# Designing a minibinder against a Chloroflexota response regulator

The target is a DNA-binding response regulator from Chloroflexota, possibly a single domain of it.

Target sequence: MSDANIHPKILVIDDDPAQCDMIAETLSAEGYRVRKANSGAEGLELFKADPPDMVVVDFAMPAMNGIEFVTAMRAIETRRTLVLMVAGYAQGFLAALDVSGGVDSYLIKPILKHDLLARVADLFAGRF

Starting binder sequence: SDYFSHQEVLEALVAIARKDPLTERDKVRLAQEVERLMRRLERKYGPSSSDITREDLEEVLEEFRRYKEEVLRESRRRAAQ

The predicted pose of the binder on its target:
Amino acid sequence: MSDANIHPKILVIDDDPAQCDMIAETLSAEGYRVRKANSGAEGLELFKADPPDMVVVDFAMPAMNGIEFVTAMRAIETRRTLVLMVAGYAQGFLAALDVSGGVDSYLIKPILKHDLLARVADLFAGRF
Amino acid sequence: SDYFSHQEVLEALVAIARKDPLTERDKVRLAQEVERLMRRLERKYGPSSSDITREDLEEVLEEFRRYKEEVLRESRRRAAQ
Repeated sequence: MSDANIHPKILVIDDDPAQCDMIAETLSAEGYRVRKANSGAEGLELFKADPPDMVVVDFAMPAMNGIEFVTAMRAIETRRTLVLMVAGYAQGFLAALDVSGGVDSYLIKPILKHDLLARVADLFAGRF
Repeated sequence: SDYFSHQEVLEALVAIARKDPLTERDKVRLAQEVERLMRRLERKYGPSSSDITREDLEEVLEEFRRYKEEVLRESRRRAAQ
């Protein structure tokens, strides 16, 4: 058996608790093992404690925005973590231009559940 | 396909912006124009449409290219002062 872990781990980071919960519930219902953080700092703590296979992170967060989170995460990761950025139009544009090898894909708000699931599946399959 | 999503339009705008070196100020100015253009498409098609026509896509891309050229021209003029 070459794959003993059949439930990929996803860390969802979003300072809006309702959006964070919606993303986490959608992914959990699909069979992913999901943890939640409501700030970039909390996200880094959880990342260190139990490194995920993917991070789903909102751009627009106070204190540490999504790009700053990804930069910090890339500095401490021991293997490549997939990053899906959630953003509005302007922020998604800026994220796409400024990420130092960090963001693998992005979704534009408002998030539809089927788009989220399709994008996450494509990223794990290496289709980005 | 002759029809596009808001996500695909944004990806095309990013590709145009990447063709030239940009200051941080230029990136912010271009992002503001991206917001304006995408909101215009959102008003016409709704926020999650996959029905954006090629004609509307091409119009948005051309408007963005013209705006980018102006931003770059102004940026070079400021650097020369």

All structures here are computed, and every gain, loss or tie in binding is a prediction rather than a measurement.

## Round 1: R18Y, L22M, S48D and F64K

In the binder, R18 (helix 1) hydrogen-bonds to the backbone of target A96, loop residues L22 and S48 graze target L97 and pack against target L112 respectively, and F64 (helix 3) rests on target F93. For the variant with all four mutations, binding probably deteriorates, so the starting sequence remains the working design.

Y18 loses the hydrogen bond and only brushes L97, while binder H6 leaves target Y89. M22, D48 and K64 keep their predecessors' partners. The lost bond or the new charges beside hydrophobic side chains could be responsible, but these effects cannot be separated.

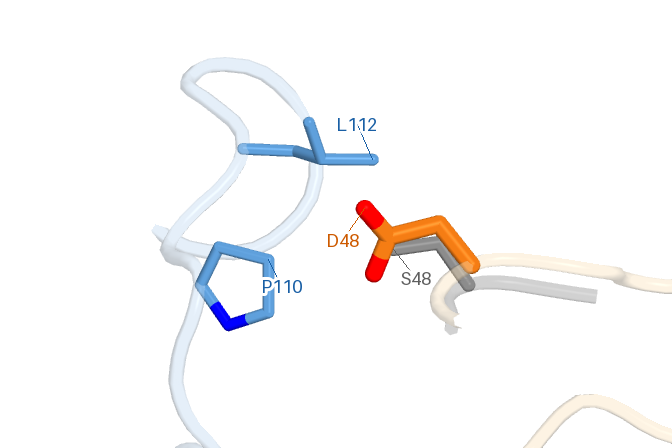
S48D near target P110 and L112, with the old side chain in gray, the new one in orange and target residues in blue. Each close-up shows one of several predicted models, with close polar atoms joined by dashes; a bond that most other predictions lack is treated as absent in the text.

## Round 2: R39E

Binder R39, in helix 2, packs against target Y89. R39E is likely a wash and is not kept. Glutamate makes only slight contact with the ring, suggesting that neither the arginine's packing nor its charge contributes much.

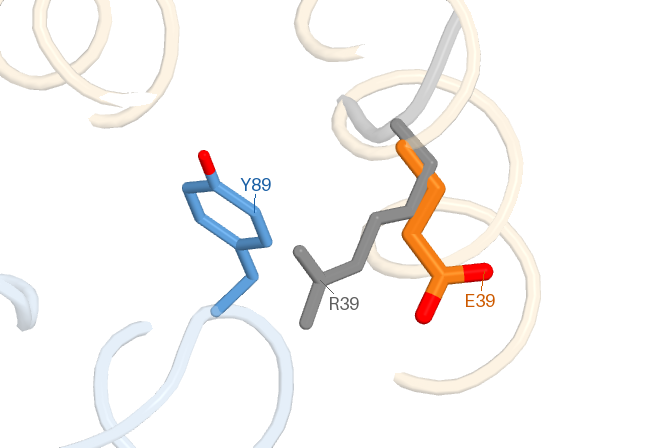
R39E beside target Y89.

## Round 3: H6Q, E11D, V28R and Q32E

In binder helix 1, H6 packs on target Y89 and E11 forms a salt bridge with target R119. In helix 2, V28 grazes target L94 and Q32 has no stable partner. The binder bearing these mutations is predicted to outperform the working design, and replaces it.

D11 retains the salt bridge and adds hydrogen bonds to target Y106, including one from its own backbone. Q6 lightly touches target Y89 and I108, R28 still grazes L94, and E32 remains free. The shorter acid plausibly fits better between Y106 and R119, although the gain belongs to the set as a whole.

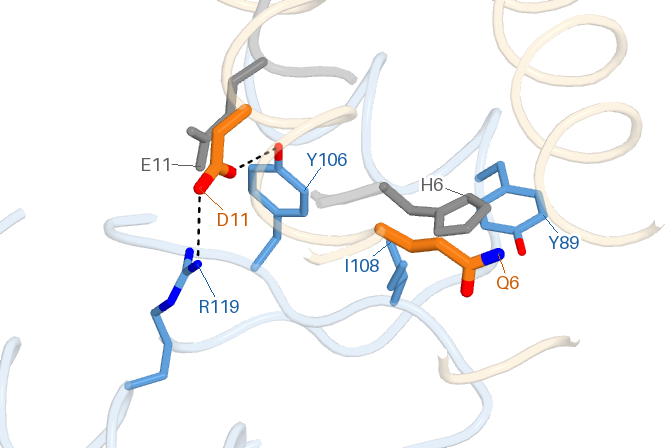
E11D and H6Q with target Y89, Y106, I108 and R119.

## Round 4: Q6F, R28V, S48A and L57A

Binder Q6 brushes target Y89 and I108, R28 brushes target L94, S48 packs on target L112, and L57, in helix 3, has no lasting target contact. The combination is predicted to be binding-neutral and is set aside.

F6 and binder V34 now pack on Y89, but binder Q7 loses its hydrogen bond to the target Y106 backbone. Contacts at positions 28, 48 and 57 are unchanged. The added packing may offset the lost bond, or neither may matter much.

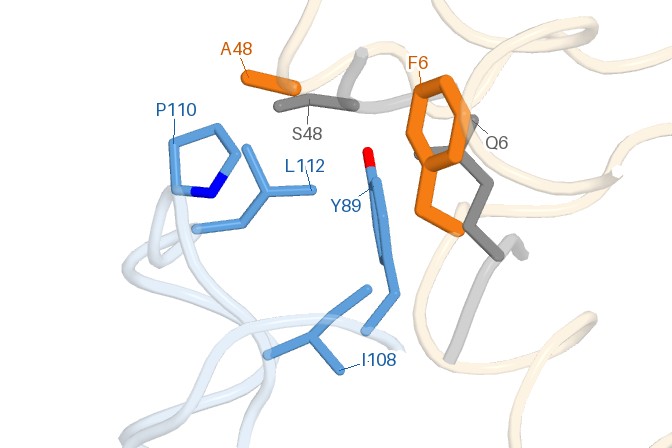
S48A and Q6F with target Y89, I108, P110 and L112.

## Round 5: M38L

Binder M38, in helix 2, lies against target Y89. For the M38L variant, binding probably persists unchanged, and methionine stays. Leucine covers the same ring, and binder Q6 gains a hydrogen bond to it. Either hydrophobic side chain appears adequate here.

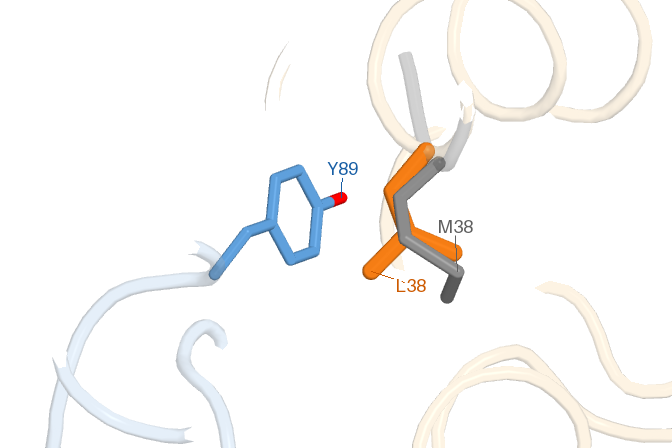
M38L against target Y89.

## Round 6: S48I

In the binder's loop, S48 contacts target L112. S48I is likely to make little difference and is not adopted. Isoleucine packs on target P110 instead, so the extra hydrophobic bulk seems merely to exchange one contact for another.

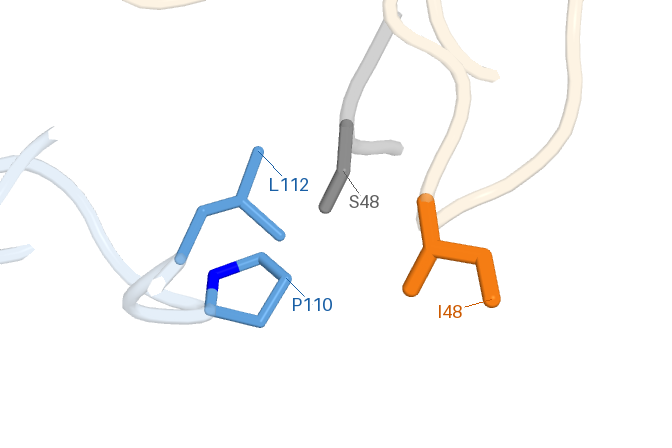
S48I near target P110 and L112.

## Round 7: L13E

Binder L13, in helix 1, only just reaches target F93. The binder bearing L13E is predicted to underperform the working design by a wide margin, and is discarded.

No reliable bound arrangement emerges, so new contacts cannot be described. The leucine may support the binder's helical packing, or a carboxylate may be costly to bury near F93. A residue with little direct contact can evidently still matter greatly.

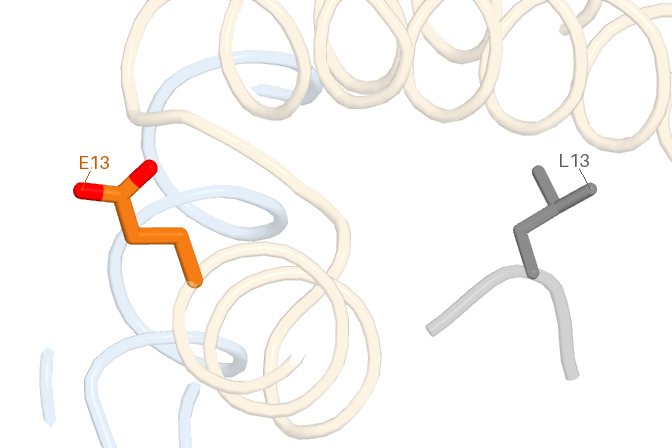
L13E laid onto the working design's pose, with no target residue close enough to draw.

## Round 8: Q6H

Binder Q6 lightly touches target Y89 and I108, and this mutation restores the original histidine. Q6H is predicted to leave binding level, so glutamine remains. Histidine makes the same light contacts, which suggests that H6Q contributed little to the gain in round 3.

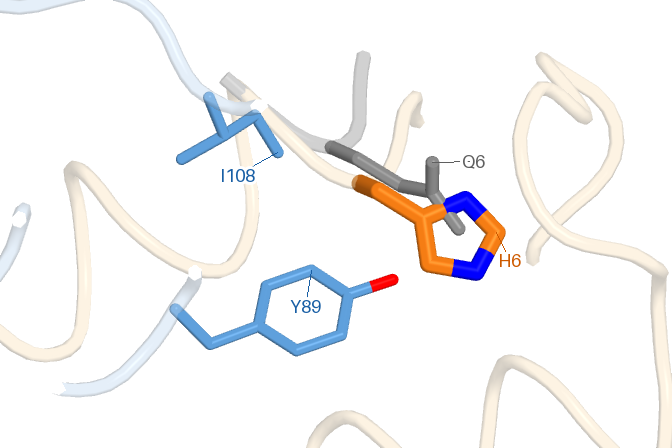
Q6H with target Y89 and I108.

## Round 9: K68A

Binder K68, in helix 3, has no steady partner on the target. For the K68A variant, binding probably holds steady, and the mutation is dropped. Alanine is likewise out of contact. Elsewhere, binder Q6 hydrogen-bonds to target Y89 and binder K27 packs on target L97, without apparent benefit.

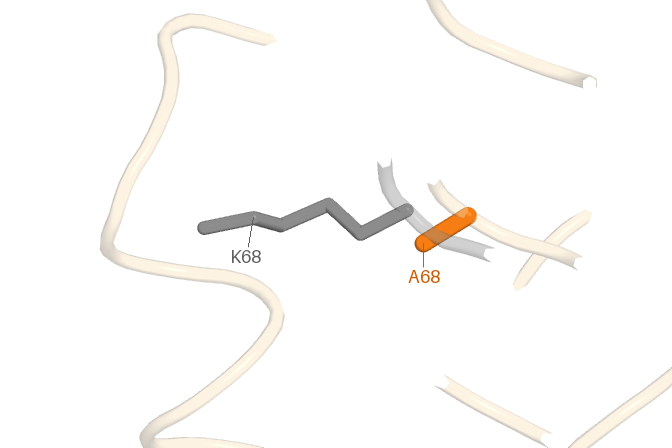
K68A, with no target residue close enough to draw.

## Round 10: A31H

Binder A31, in helix 2, nestles against target A90, F93 and L94. A31H is likely a setback and is not carried forward.

Histidine touches the same residues, but binder E35 loses both its packing on target Y89 and its hydrogen bond to the A90 backbone. Binder L10 also shifts from target I108 to Y89. The larger ring probably wedges the helix away from a surface that alanine fits closely.

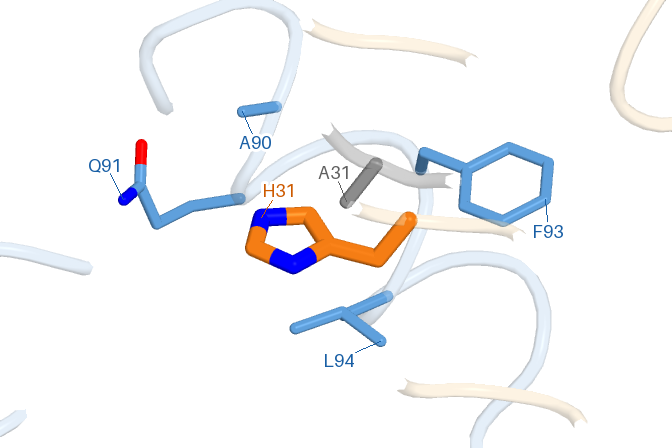
A31H among target A90, Q91, F93 and L94.

## Round 11: Q7N

Binder Q7, in helix 1, hydrogen-bonds to the backbone of target Y106 and I108 and packs on target L107 and R119. The binder bearing Q7N is expected to perform like the working design, which stands.

Asparagine keeps the bond to I108 and packs on L107 and I108, while binder Q6 gains a bond to target Y89. The shorter amide no longer engages Y106 or R119, but apparently still satisfies the target strand.

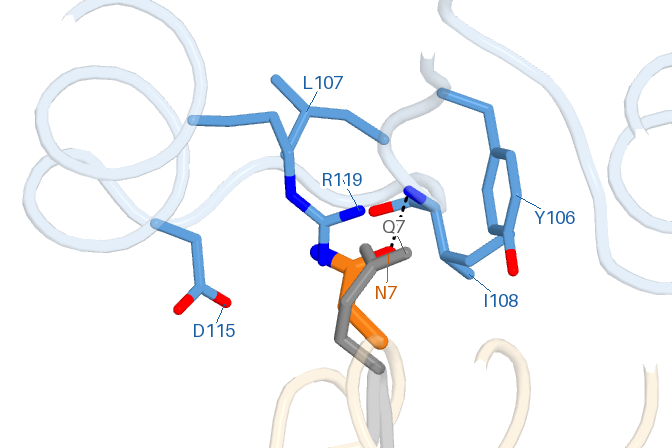
Q7N beside target Y106, L107, I108, D115 and R119.

## Round 12: Q7F

Here an aromatic ring replaces the same binder glutamine, which bonds to the backbone of target Y106 and I108. Q7F is a predicted loss for binding and is rejected.

Phenylalanine packs on target Y106, L107, I108 and R119, but its ring cannot form those hydrogen bonds. New bonds from binder Q6 to target Y89 and binder S48 to target D115 do not compensate. Given the tolerance of asparagine, this position probably needs a polar partner for the strand's backbone.

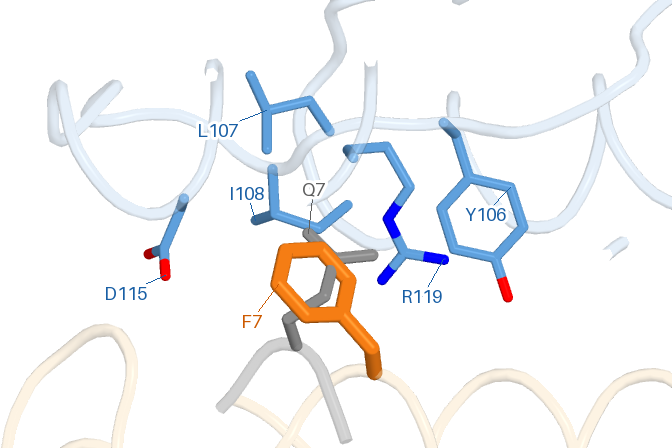
Q7F beside target Y106, L107, I108, D115 and R119.

## Round 13: S48G

Binder S48 still rests on target L112. For the S48G variant, binding probably improves, and it becomes the working design.

Glycine only skims target P110 and L112, and binder Q7 loses its bond to the target Y106 backbone, so the contacts do not explain the gain. Since isoleucine brought no benefit, nor did the sets containing alanine or aspartate, the loop may favor a backbone conformation that glycine adopts more easily.

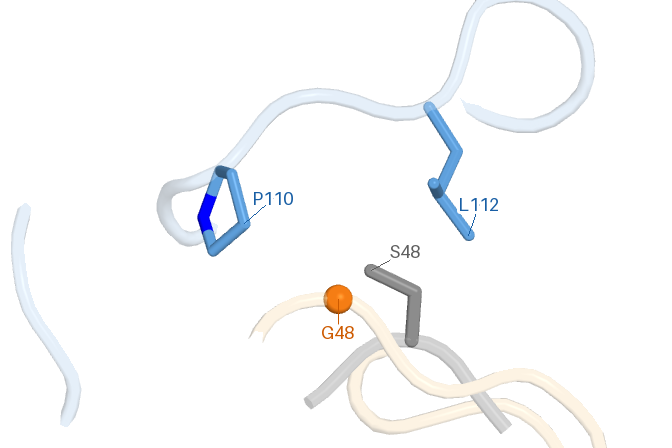
S48G near target P110 and L112.

## Round 14: R39E

The charge reversal recurs in the new background, where binder R39 still packs on target Y89. R39E is likely an even trade, and arginine is retained. This time glutamate also packs on the ring, consistent with a contact that is indifferent to the sign of the charge.

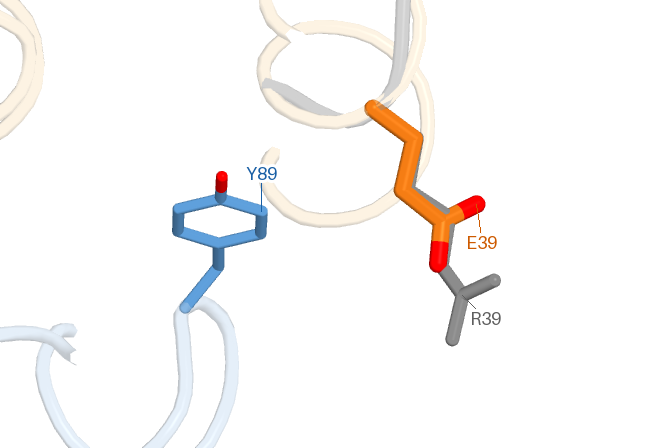
R39E and target Y89.

## Round 15: A17G

Binder A17, in helix 1, packs on target F93 and L97. The binder bearing A17G is predicted to match the working design and is not taken up. Glycine keeps only a faint contact with L97, while binder Q7 regains its bond to the target Y106 backbone. The methyl group seems dispensable, unless that bond masks its loss.

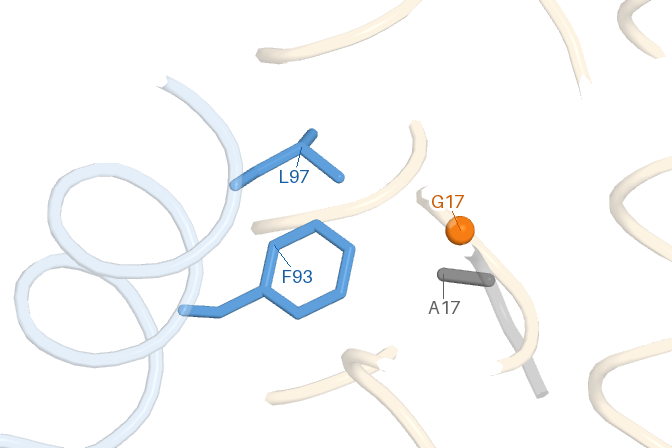
A17G facing target F93 and L97.

## Round 16: L10A

Binder L10, in helix 1, packs on target F93, Y106 and I108. L10A is a predicted gain for binding and enters the working design.

Alanine gives up F93 but still packs on Y106 and I108. The binder backbone at A10 and D11 now hydrogen-bonds to Y106, and binder V14 packs against it too. Trimming the side chain probably lets helix 1 settle closer to this tyrosine.

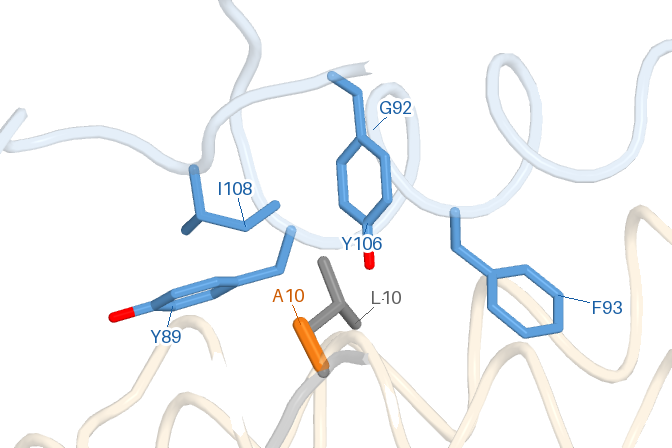
L10A with target Y89, G92, F93, Y106 and I108.

## Round 17: R28E

Binder R28, in helix 2, grazes target L94. For the R28E variant, binding probably stays as it is, so arginine remains. Glutamate grazes L94 too, as valine did earlier, suggesting a peripheral position with little chemical preference.

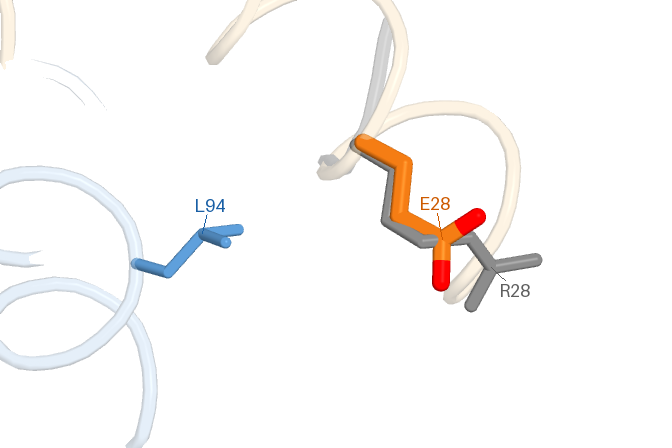
R28E near target L94.

## Round 18: F64M

Binder F64 reaches from helix 3 to target F93. F64M is likely a wash and is left out. Methionine maintains the contact, although binder V34 loses its packing on target Y89. A hydrophobic side chain seems sufficient here without an aromatic ring.

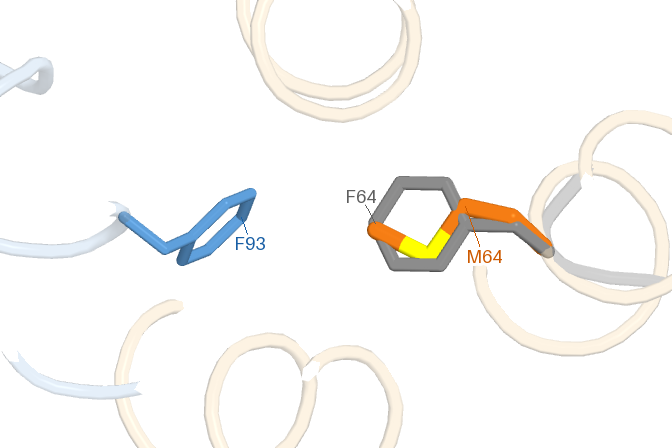
F64M against target F93.

## The final design

The best design is that of round 16, carrying H6Q, L10A, E11D, V28R, Q32E and S48G. It is predicted to bind far better than the starting binder, and its interface is modelled with confidence.

Final binder sequence: SDYFSQQEVADALVAIARKDPLTERDKRRLAEEVERLMRRLERKYGPGSSDITREDLEEVLEEFRRYKEEVLRESRRRAAQ

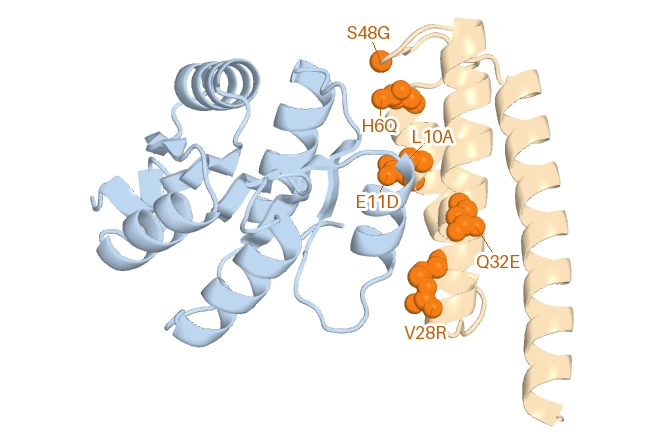
The final complex, with the target in pale blue, the binder in pale orange and side chains that differ from the start as orange spheres.

## What this target wants from a binder

Along the target strand from Y106 to I108, the predictions favor close approach and hydrogen bonding. Binder position 7 suits an amide that can bond to the I108 backbone, and position 10 suits a small alanine. Aspartate at 11 links target Y106 and R119, although it was never tested alone.

On the target's helical face, the predictions favor hydrophobic cover. Binder V14, A17, L30, A31, V34 and F64 surround target F93, while V34, E35, M38 and R39 pack on target Y89. Binder R18, K27 and E35 add hydrogen bonds to the target backbone, and E42 bonds to Y89. Position 31 is best kept small, position 13 as leucine and loop position 48 as glycine. Positions 38 and 64 accept another hydrophobic residue, and 6, 28, 39 and 68 appear tolerant.

The predictions disfavor an acid at 13 most strongly, and also a bulky ring at 31 or a nonpolar ring at 7. Overall, they reward a snug fit that preserves backbone hydrogen bonds more than they reward larger side chains.